Researcher: The target is Orf81, a protein from Enterobacterales; the stretch used here may be one domain of it. The binder is a nanobody, a single antibody domain that usually grips with three loops, CDR1 to CDR3. Residues are numbered sequentially along each chain.

Target sequence: MLSLIPHENSQISRSAITPYFNYEKAVALRRMALKAGASLPRYLLAPEITVLLDYLPDLRQRLLFDTLWNTGARINECLVLTPGDFELDGAGPFVTLKTLKQRHRGPGRPENGEALKRIVPLSDPAYVRRLQEYAATMKITRRKPLWPMKSDDTARNWLKAAVQRAERDGVTFTIPITPHTFRHSFAMHLLQNGLPFKVLQAYMGHQDTKSTEIYTRIFALDVGHQYGVRFSMDTLDARALLLP

Starting nanobody: QVQLVESGGGVVQTGDSLMLSCTVSGHTSGIITMGWFRQTPRKQREFVAAISITGAILIYGNSVKGRFTVSRDNAKNMVYLRMNSLKPEDTAVYFCAVSFEDFRDAREPESYNYWGQGTQVTVSS

Folding the sequences together gives this model.
Amino acid sequence: MLSLIPHENSQISRSAITPYFNYEKAVALRRMALKAGASLPRYLLAPEITVLLDYLPDLRQRLLFDTLWNTGARINECLVLTPGDFELDGAGPFVTLKTLKQRHRGPGRPENGEALKRIVPLSDPAYVRRLQEYAATMKITRRKPLWPMKSDDTARNWLKAAVQRAERDGVTFTIPITPHTFRHSFAMHLLQNGLPFKVLQAYMGHQDTKSTEIYTRIFALDVGHQYGVRFSMDTLDARALLLP
Amino acid sequence: QVQLVESGGGVVQTGDSLMLSCTVSGHTSGIITMGWFRQTPRKQREFVAAISITGAILIYGNSVKGRFTVSRDNAKNMVYLRMNSLKPEDTAVYFCAVSFEDFRDAREPESYNYWGQGTQVTVSS
Repeated sequence: MLSLIPHENSQISRSAITPYFNYEKAVALRRMALKAGASLPRYLLAPEITVLLDYLPDLRQRLLFDTLWNTGARINECLVLTPGDFELDGAGPFVTLKTLKQRHRGPGRPENGEALKRIVPLSDPAYVRRLQEYAATMKITRRKPLWPMKSDDTARNWLKAAVQRAERDGVTFTIPITPHTFRHSFAMHLLQNGLPFKVLQAYMGHQDTKSTEIYTRIFALDVGHQYGVRFSMDTLDARALLLP
Repeated sequence: QVQLVESGGGVVQTGDSLMLSCTVSGHTSGIITMGWFRQTPRKQREFVAAISITGAILIYGNSVKGRFTVSRDNAKNMVYLRMNSLKPEDTAVYFCAVSFEDFRDAREPESYNYWGQGTQVTVSS
């Protein structure tokens, strides 16, 4: 059916997402978001992530945060990933992320809920190559975790060391750098590239609606400016249209 | 076409502070990096400092780290260089520059697309 569906939404639904980066637009939207409220999440743009990753000293550390950047995973979701969680041999590579559902916190012992799964496409072939090379180099089998630790403290310490290394090299980050910085940056990167908000919510997981709502102010401004809807009309033009 | 105009240069004494400003105008869409360089006679341009267009990343040359601060005004397309604890070795013509390329090359003069005319800073003993 060739109905009145907006072209922008149909473009986002296409299966082949071409990676692009409109830095000018990203900067403008970040500036507007900061003016709108101090409570918005702190995030980095793609060139800034690239610099940060260069200060991680080895393949293991770089791939951990490269994965957070490419998937938007929470750190504890990322630390349990195995090669078996990735489907890389197909037309559309993807990763399956698992979130343990929190059911209730009463005065007794907490009970684990069932894991919620979500699929995140991996549309950057360079990242897919780096992941494959890492798993092969480290001889990581299908069922073993990609990283050796189970606690996010190690990952946080790796980031602190990278930031300190950057500072010794004269490079300073003006926002806090934590594992969550990559997840916020992932969300903003996708919105800047035109990802529909409901698809972003699915990639971020069902329990992250407050974080996703924070992005809605930025997304609404981006969509509004893209459409450029004008309400004013020149009176002579209007009359010309009405006088056939 | 991007135009850059530096201001704030002058003659000061050792230990003084000075603030340079750079106004960036024209077609500024797509700028990724704003940088400061300096040059003395018979030497190559020396990297001083750079700031990403968002302000999230600051980079300093080794000779100025801890003494100089780069910043920008989010509202005005301006970049600043505050120079504290000035030394005679800081005497140079200071240039503002912008780049449309990868921020990783911010230390390299060849990565910058547009340059200001420069402003003289002279630090006397």

What does the site look like?

Modeller: It is a mixed surface on the target. Helices supply Tyr23, Val27, Glu48, Val51 and Asp54, with Pro47 at a helix end. Beside them runs a strand, Val171 to Phe173, and loops add Leu45, Gly170 and Thr174. So greasy patches sit next to acidic side chains. Structures and binding effects alike are computed with a model, not measured in a laboratory.

Researcher: How well is the starting nanobody placed?

Modeller: Not reliably. The model gives it no pose worth trusting, so its contacts can't be read residue by residue. It is the first parent sequence.

Researcher: The first round puts valine in place of Ile57 in the binder's CDR2. Both are greasy, and valine is slightly smaller. What happens?

Modeller: The substitution is predicted to destabilize the complex, so the parent sequence stays. The variant's pose is equally unreliable, and no contact explains the drop.

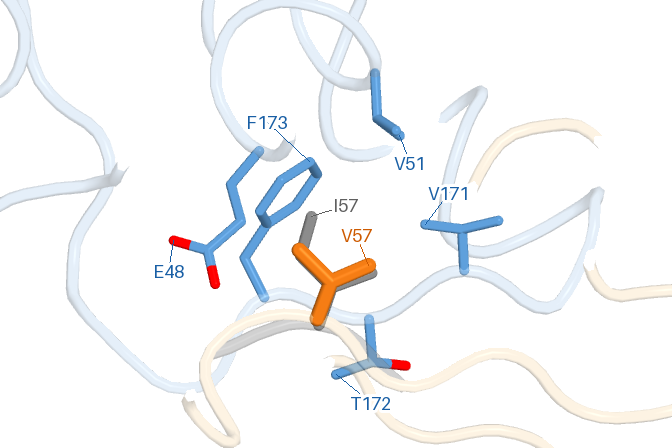
Valine in place of binder Ile57, near target Glu48, Val51, Val171, Thr172 and Phe173; the old side chain is gray, the new one orange and the target's residues blue. Each close-up shows one of several predicted models, with close polar atoms joined by dashes; only those that persist from model to model count as bonds in the text.

Researcher: Next, valine in place of Ile53, also in CDR2. Its contacts are just as uncertain. Does the trim matter here?

Modeller: By the model, this variant is less likely to bind, and Ile53 is kept. There is still no dependable pose. Lost greasy surface is a possible reason, but only an inference.

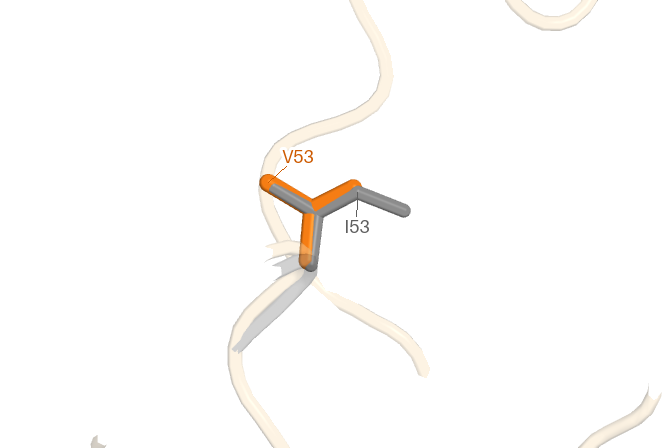
Valine in place of binder Ile53, with the parent binder laid onto the new pose and no target residue close enough to be drawn.

Researcher: This round has two substitutions: lysine in place of Ile32 in CDR1, and isoleucine in place of Phe103 in CDR3. One adds a charge, the other removes an aromatic ring. Neither old residue has a trustworthy contact. What does the pair do?

Modeller: Together they are predicted to destabilize the complex, and neither is carried forward. The new pose is no clearer. Lysine's charge may suit a greasy position poorly, but the pair can't be separated, so isoleucine at 103 remains unjudged.

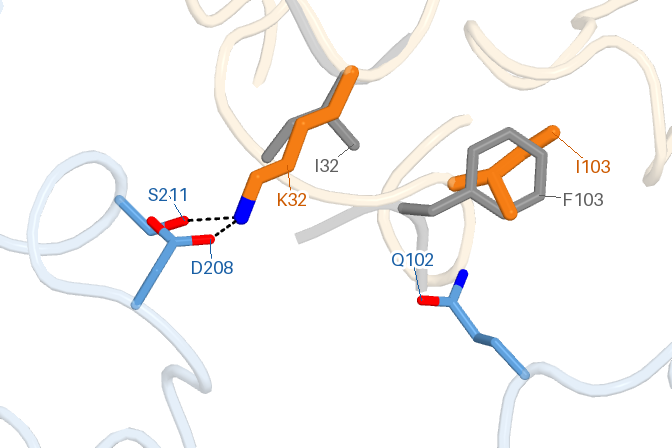
Lysine in place of binder Ile32 and isoleucine in place of binder Phe103, with the parent binder laid onto the new pose, near target Gln102, Asp208 and Ser211.

Researcher: Now leucine in place of Ile59, at the end of CDR2. Size and greasiness hardly change, only the branching. With no firm contacts for Ile59, is the swap neutral?

Modeller: No, the model finds the variant less likely to bind, and the parent sequence is unchanged. The contacts remain unresolved. Since the two residues are so alike, side-chain shape is the likeliest difference.

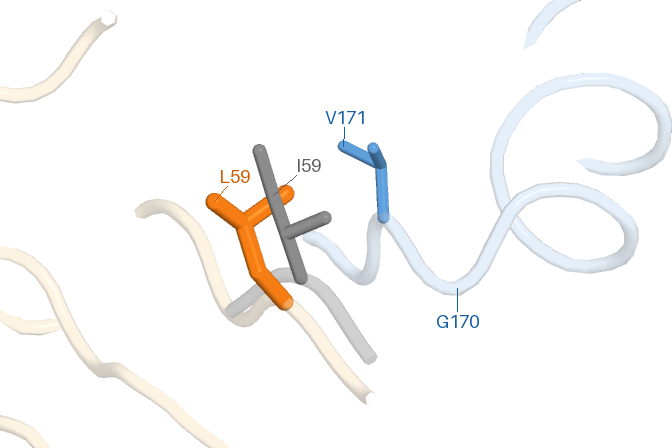
Leucine in place of binder Ile59, near target Gly170 and Val171.

Researcher: Another pair: threonine in place of Ile31 in CDR1, and arginine in place of Leu58 in CDR2. Both swap a greasy residue for a polar one, and arginine is also charged. The old contacts are again unknown. The effect?

Modeller: A predicted destabilization, so both are dropped. The pose stays unreliable. Added polarity could be the cause, though nothing shows which residue matters more.

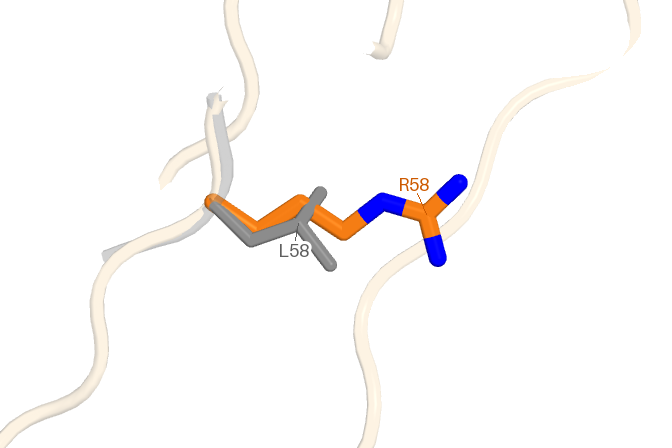
Arginine in place of binder Leu58, with the parent binder laid onto the new pose and no target residue close enough to be drawn.

Researcher: Back to Ile59, this time with serine in its place: small and polar. Its partners are still unclear. What does the model say?

Modeller: It expects weaker binding, and Ile59 stays. No reliable contacts appear. Serine gives up most of the greasy surface, which may be why; with the leucine result, isoleucine looks preferred here.

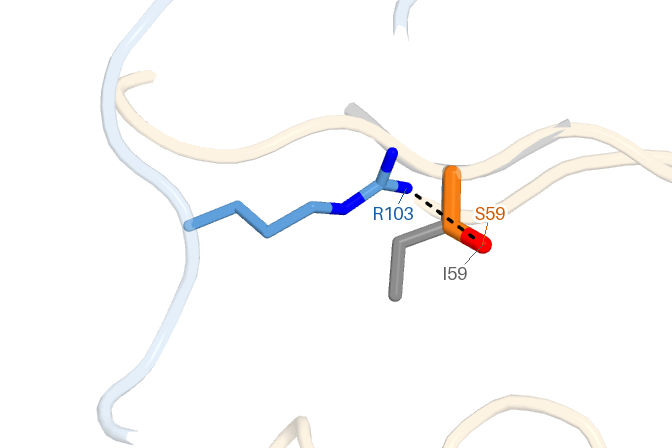
Serine in place of binder Ile59, with the parent binder laid onto the new pose, near target Arg103.

Researcher: This round returns to CDR3 with leucine in place of Phe103, and nothing else. A flat ring becomes a smaller, flexible greasy chain. Phe103 has no trustworthy contact to compare. What changes?

Modeller: A great deal: the substitution is predicted to stabilize the complex strongly, and it becomes the parent sequence. The pose is now confident. Leu103 nestles against the target's Pro47, Glu48 and Val51. Its smaller, non-aromatic side chain probably suits this spot better than phenylalanine.

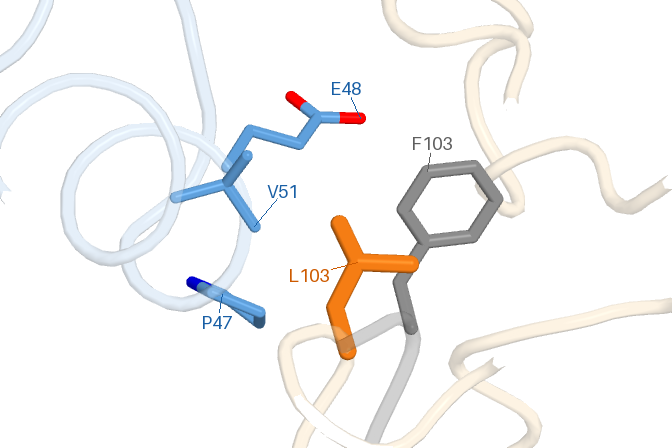
Leucine in place of binder Phe103, near target Pro47, Glu48 and Val51.

Researcher: So contacts can now be read. Next door, Arg104 lies against the target's Thr50, Val51 and Asp54, and forms a salt bridge with Asp54. What if phenylalanine takes its place?

Modeller: The variant is far less likely to bind, by the model, and Arg104 is retained. The binder shifts to a different pose, where Phe104 meets Ser39, Leu40, Pro41, His184 and Ile214 of the target. Phenylalanine has no charge to pair with Asp54, which probably costs the original arrangement.

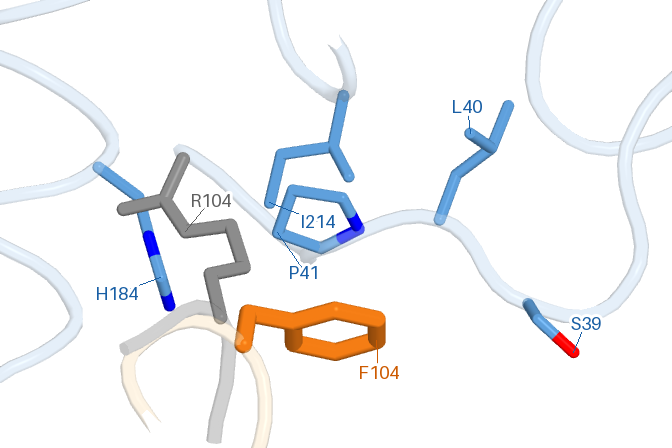
Phenylalanine in place of binder Arg104, with the parent binder laid onto the new pose, near target Ser39, Leu40, Pro41, His184 and Ile214.

Researcher: A double substitution follows: phenylalanine in place of Leu103, and lysine in place of Arg104. Leu103 touches Pro47, Glu48 and Val51; Arg104 pairs with Asp54 and also covers Thr50 and Val51. Can the pair hold on?

Modeller: It is predicted to destabilize the complex severely, so neither is adopted. Phe103 keeps only Val51, while Lys104 keeps the salt bridge but not the packing. Elsewhere, the side chain of the binder's Lys65 loses a hydrogen bond to the backbone of Arg168. The aromatic ring may again be the poor fit, but this round alone can't divide the blame.

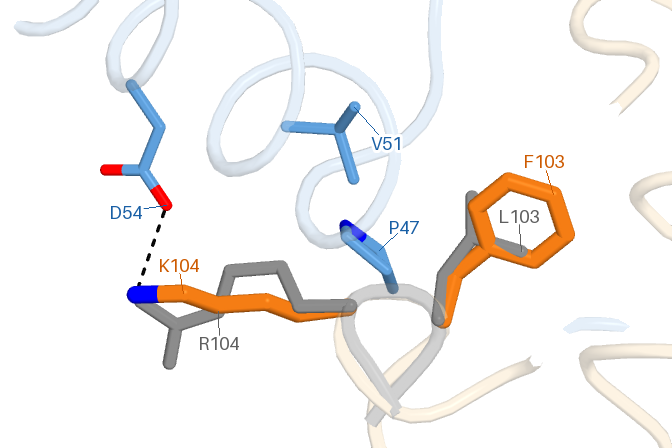
Phenylalanine in place of binder Leu103 and lysine in place of binder Arg104, with the parent binder laid onto the new pose, near target Pro47, Val51 and Asp54.

Researcher: Then take lysine in place of Arg104 by itself. The arginine's contacts are as before: Thr50, Val51, and Asp54 with its salt bridge. Does the shorter positive chain suffice?

Modeller: By the model, the variant is about as likely to bind as the parent sequence, which is kept. Lys104 still packs against and pairs with Asp54, though it leaves Thr50 and Val51, and the Lys65 bond to Arg168 is lost again. Positive charge seems to be the main need. This also points to Phe103 as the larger problem in the previous round.

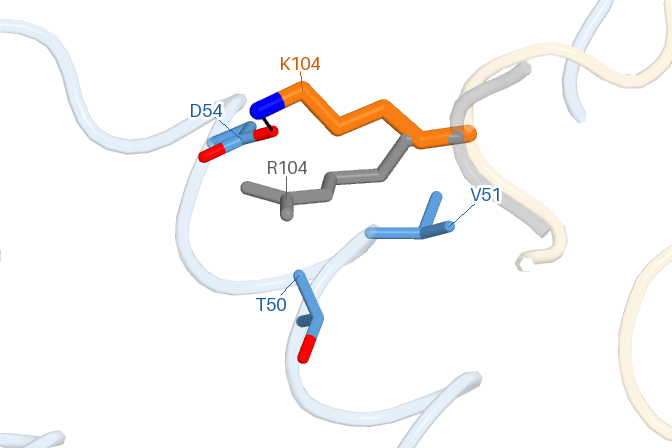
Lysine in place of binder Arg104, near target Thr50, Val51 and Asp54.

Researcher: Two more together: valine in place of Thr54 in CDR2, and asparagine in place of Arg107 in CDR3. Thr54 packs on Val27, Leu45 and Glu48 and hydrogen-bonds to Glu48. Arg107 forms a salt bridge with Asp169 and hydrogen-bonds to its backbone. What follows?

Modeller: A large predicted loss of binding, and both are rejected. The model no longer finds a dependable pose, so no new contacts can be listed. Valine lacks threonine's hydroxyl and asparagine lacks arginine's charge; either could matter, and their shares are unknown.

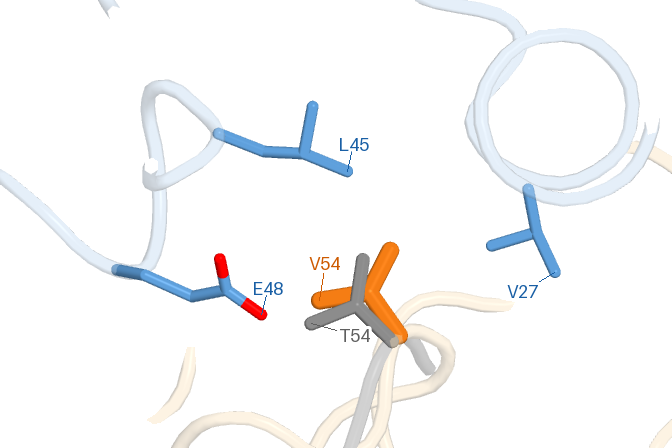
Valine in place of binder Thr54, with the variant laid onto the earlier design's pose, near target Val27, Leu45 and Glu48.

Researcher: Now valine in place of Ile57 again, joined by arginine in place of Glu101 in CDR3. Ile57 rests on Glu48, Val51 and Phe173, while Glu101 has no steady contact with the target. Is the outcome different this time?

Modeller: Yes, the pair is more likely to bind, by the model, and both substitutions enter the parent sequence. Val57 keeps Glu48 and Phe173 but gives up Val51; Arg101 makes no steady contact either. The contacts don't explain the gain. Swapping negative for positive charge near an acidic site might help, but that is a guess.

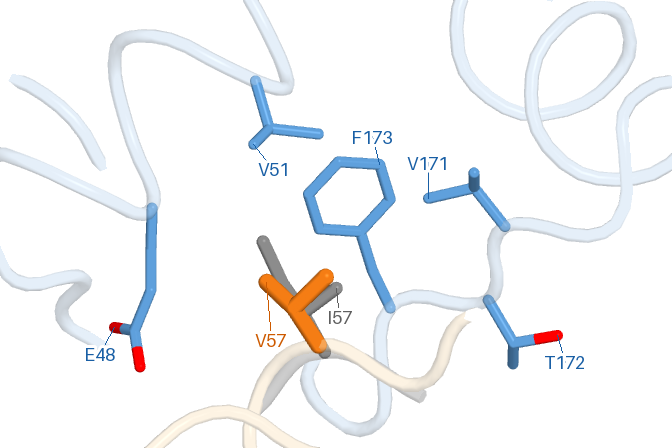
Valine in place of binder Ile57, near target Glu48, Val51, Val171, Thr172 and Phe173.

Researcher: Position 103 comes up again, with tyrosine in place of Leu103. Leucine touches Pro47, Glu48 and Val51. Would a ring with a hydroxyl be accepted?

Modeller: The model says no: the complex is strongly destabilized, and Leu103 remains. The confident pose disappears, and with it any readable contacts. Tyrosine is larger and aromatic, so, as with phenylalanine, poor fit is the likely reason.

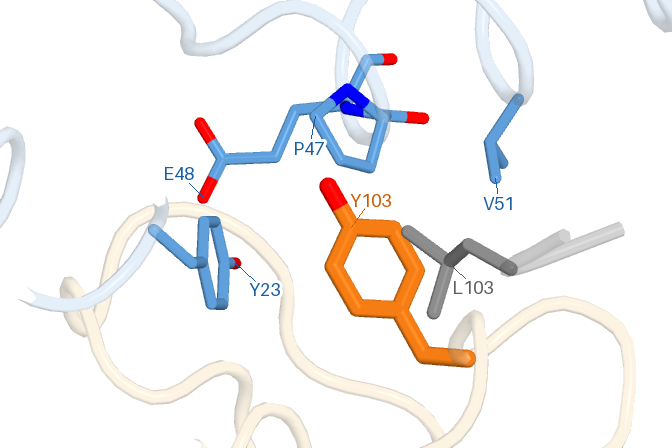
Tyrosine in place of binder Leu103, near target Tyr23, Pro47, Glu48 and Val51.

Researcher: And lysine in place of Ile53? The isoleucine packs against Tyr23 and Val27.

Modeller: Far less likely to bind, by the model, so the parent sequence stands. No reliable pose survives. A charged chain probably can't replace greasy packing against Val27.

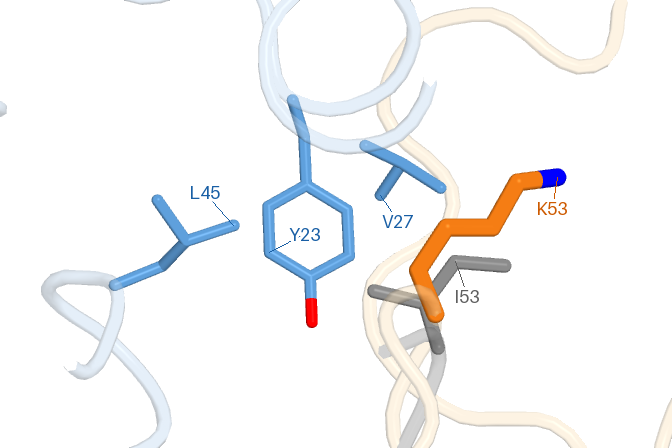
Lysine in place of binder Ile53, near target Tyr23, Val27 and Leu45.

Researcher: Position 57 can be tested alone now, by putting isoleucine in place of Val57 while Arg101 stays. Valine touches Glu48 and Phe173. Does reverting it matter?

Modeller: Hardly; predicted binding is about the same, and Val57 is kept. Ile57 regains Val51, but the side chain of Lys65 loses its hydrogen bond to the backbone of Arg168. Either residue seems to serve in this setting. That suggests Arg101 brought most of the earlier gain, by a route the contacts don't show.

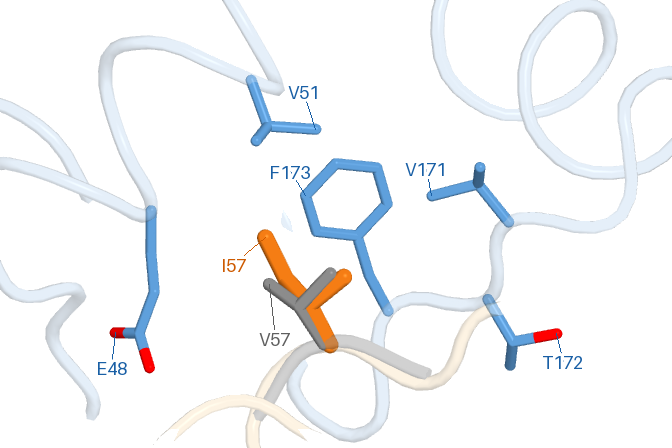
Isoleucine in place of binder Val57, near target Glu48, Val51, Val171, Thr172 and Phe173.

Researcher: A CDR2 pair next: leucine in place of Ser52, and serine in place of Thr54. Ser52 packs on and hydrogen-bonds to Glu48. Thr54 also bonds to Glu48 and packs on it, Val27 and Leu45. What is the result?

Modeller: A strong predicted destabilization; neither goes forward. Leu52 still packs on Glu48 but loses the hydrogen bond. Ser54 bonds to Tyr23 and Glu48, without threonine's packing. Gly30 gains a backbone hydrogen bond to Glu24, yet Ile32 and Leu103 lose Pro47, and Lys65 loses the backbone of Glu167. Lost polar pairing at 52 and lost greasy contact at 54 may both contribute.

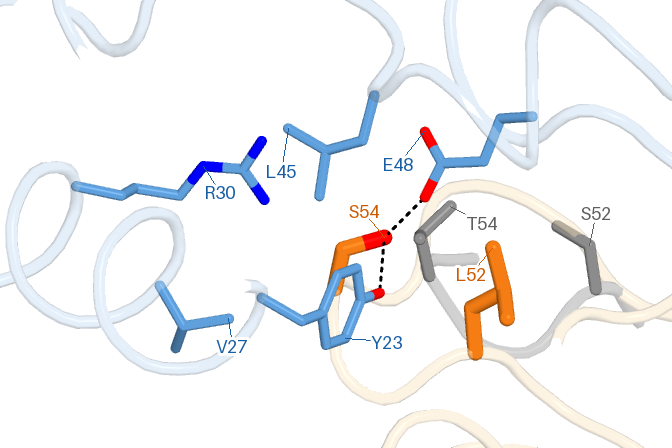
Leucine in place of binder Ser52 and serine in place of binder Thr54, near target Tyr23, Val27, Arg30, Leu45 and Glu48.

Researcher: Finally for Thr54, valine in its place with nothing else changed. The threonine packs on Val27, Leu45 and Glu48, and bonds to Glu48. Is greasy packing enough?

Modeller: It isn't, by the model, which predicts a severe loss of binding; Thr54 stays. Val54 still packs on Val27 and Leu45, but both the packing and the hydrogen bond to Glu48 are gone. Valine is close to threonine in size, so the missing hydroxyl is the likely cause.

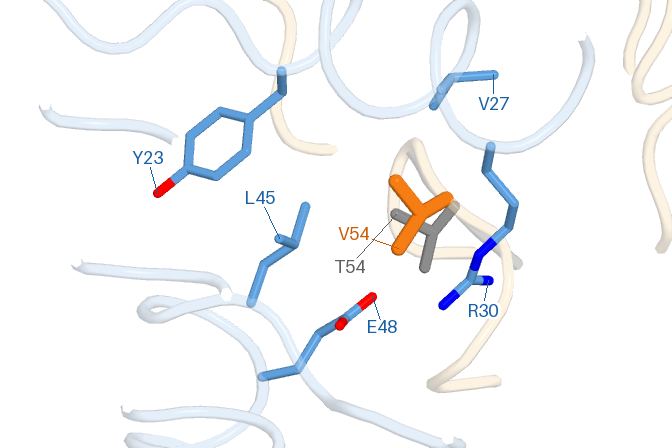
Valine in place of binder Thr54, near target Tyr23, Val27, Arg30, Leu45 and Glu48.

Researcher: Which design is best overall?

Modeller: The one with Leu103, Val57 and Arg101. It is predicted to bind far better than the starting nanobody, in a confident pose, though whether it really binds is unknown.

Final nanobody: QVQLVESGGGVVQTGDSLMLSCTVSGHTSGIITMGWFRQTPRKQREFVAAISITGAVLIYGNSVKGRFTVSRDNAKNMVYLRMNSLKPEDTAVYFCAVSFRDLRDAREPESYNYWGQGTQVTVSS

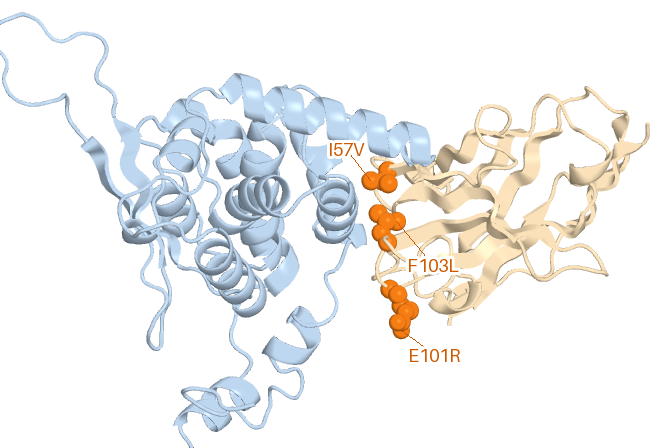
The whole final complex, with the target pale blue, the binder pale orange, and the side chains that differ from the start shown as orange spheres.

Researcher: What, then, does this target want from a binder?

Modeller: The predictions favor a compact, greasy but non-aromatic residue at 103, against Pro47, Glu48 and Val51. Leucine serves; phenylalanine and tyrosine are best avoided, and isoleucine was never tested alone. Position 104 needs a positive charge for Asp54, from arginine or lysine.

In CDR2, position 53 should stay greasy, with isoleucine favored over valine and lysine a poor choice beside Tyr23 and Val27. Position 54 favors threonine, which combines packing with a hydrogen bond to Glu48; valine loses that bond. Serine at 54 and leucine at 52 failed only as a pair, so keeping Ser52 is the cautious choice. Isoleucine is favored at 59, where it packs on Val171. Position 57 accepts valine or isoleucine once Leu103 and Arg101 are present.

Some advice is less certain. Arg107 pairs with Asp169 and is worth keeping, but its replacement was never isolated. The same holds for greasy residues at 32 and 58. Arg101 appears helpful without a visible contact. Backbone hydrogen bonds from CDR2 to Thr172 and Thr174 also support the modelled interface, so the loop's course deserves protection along with its side chains.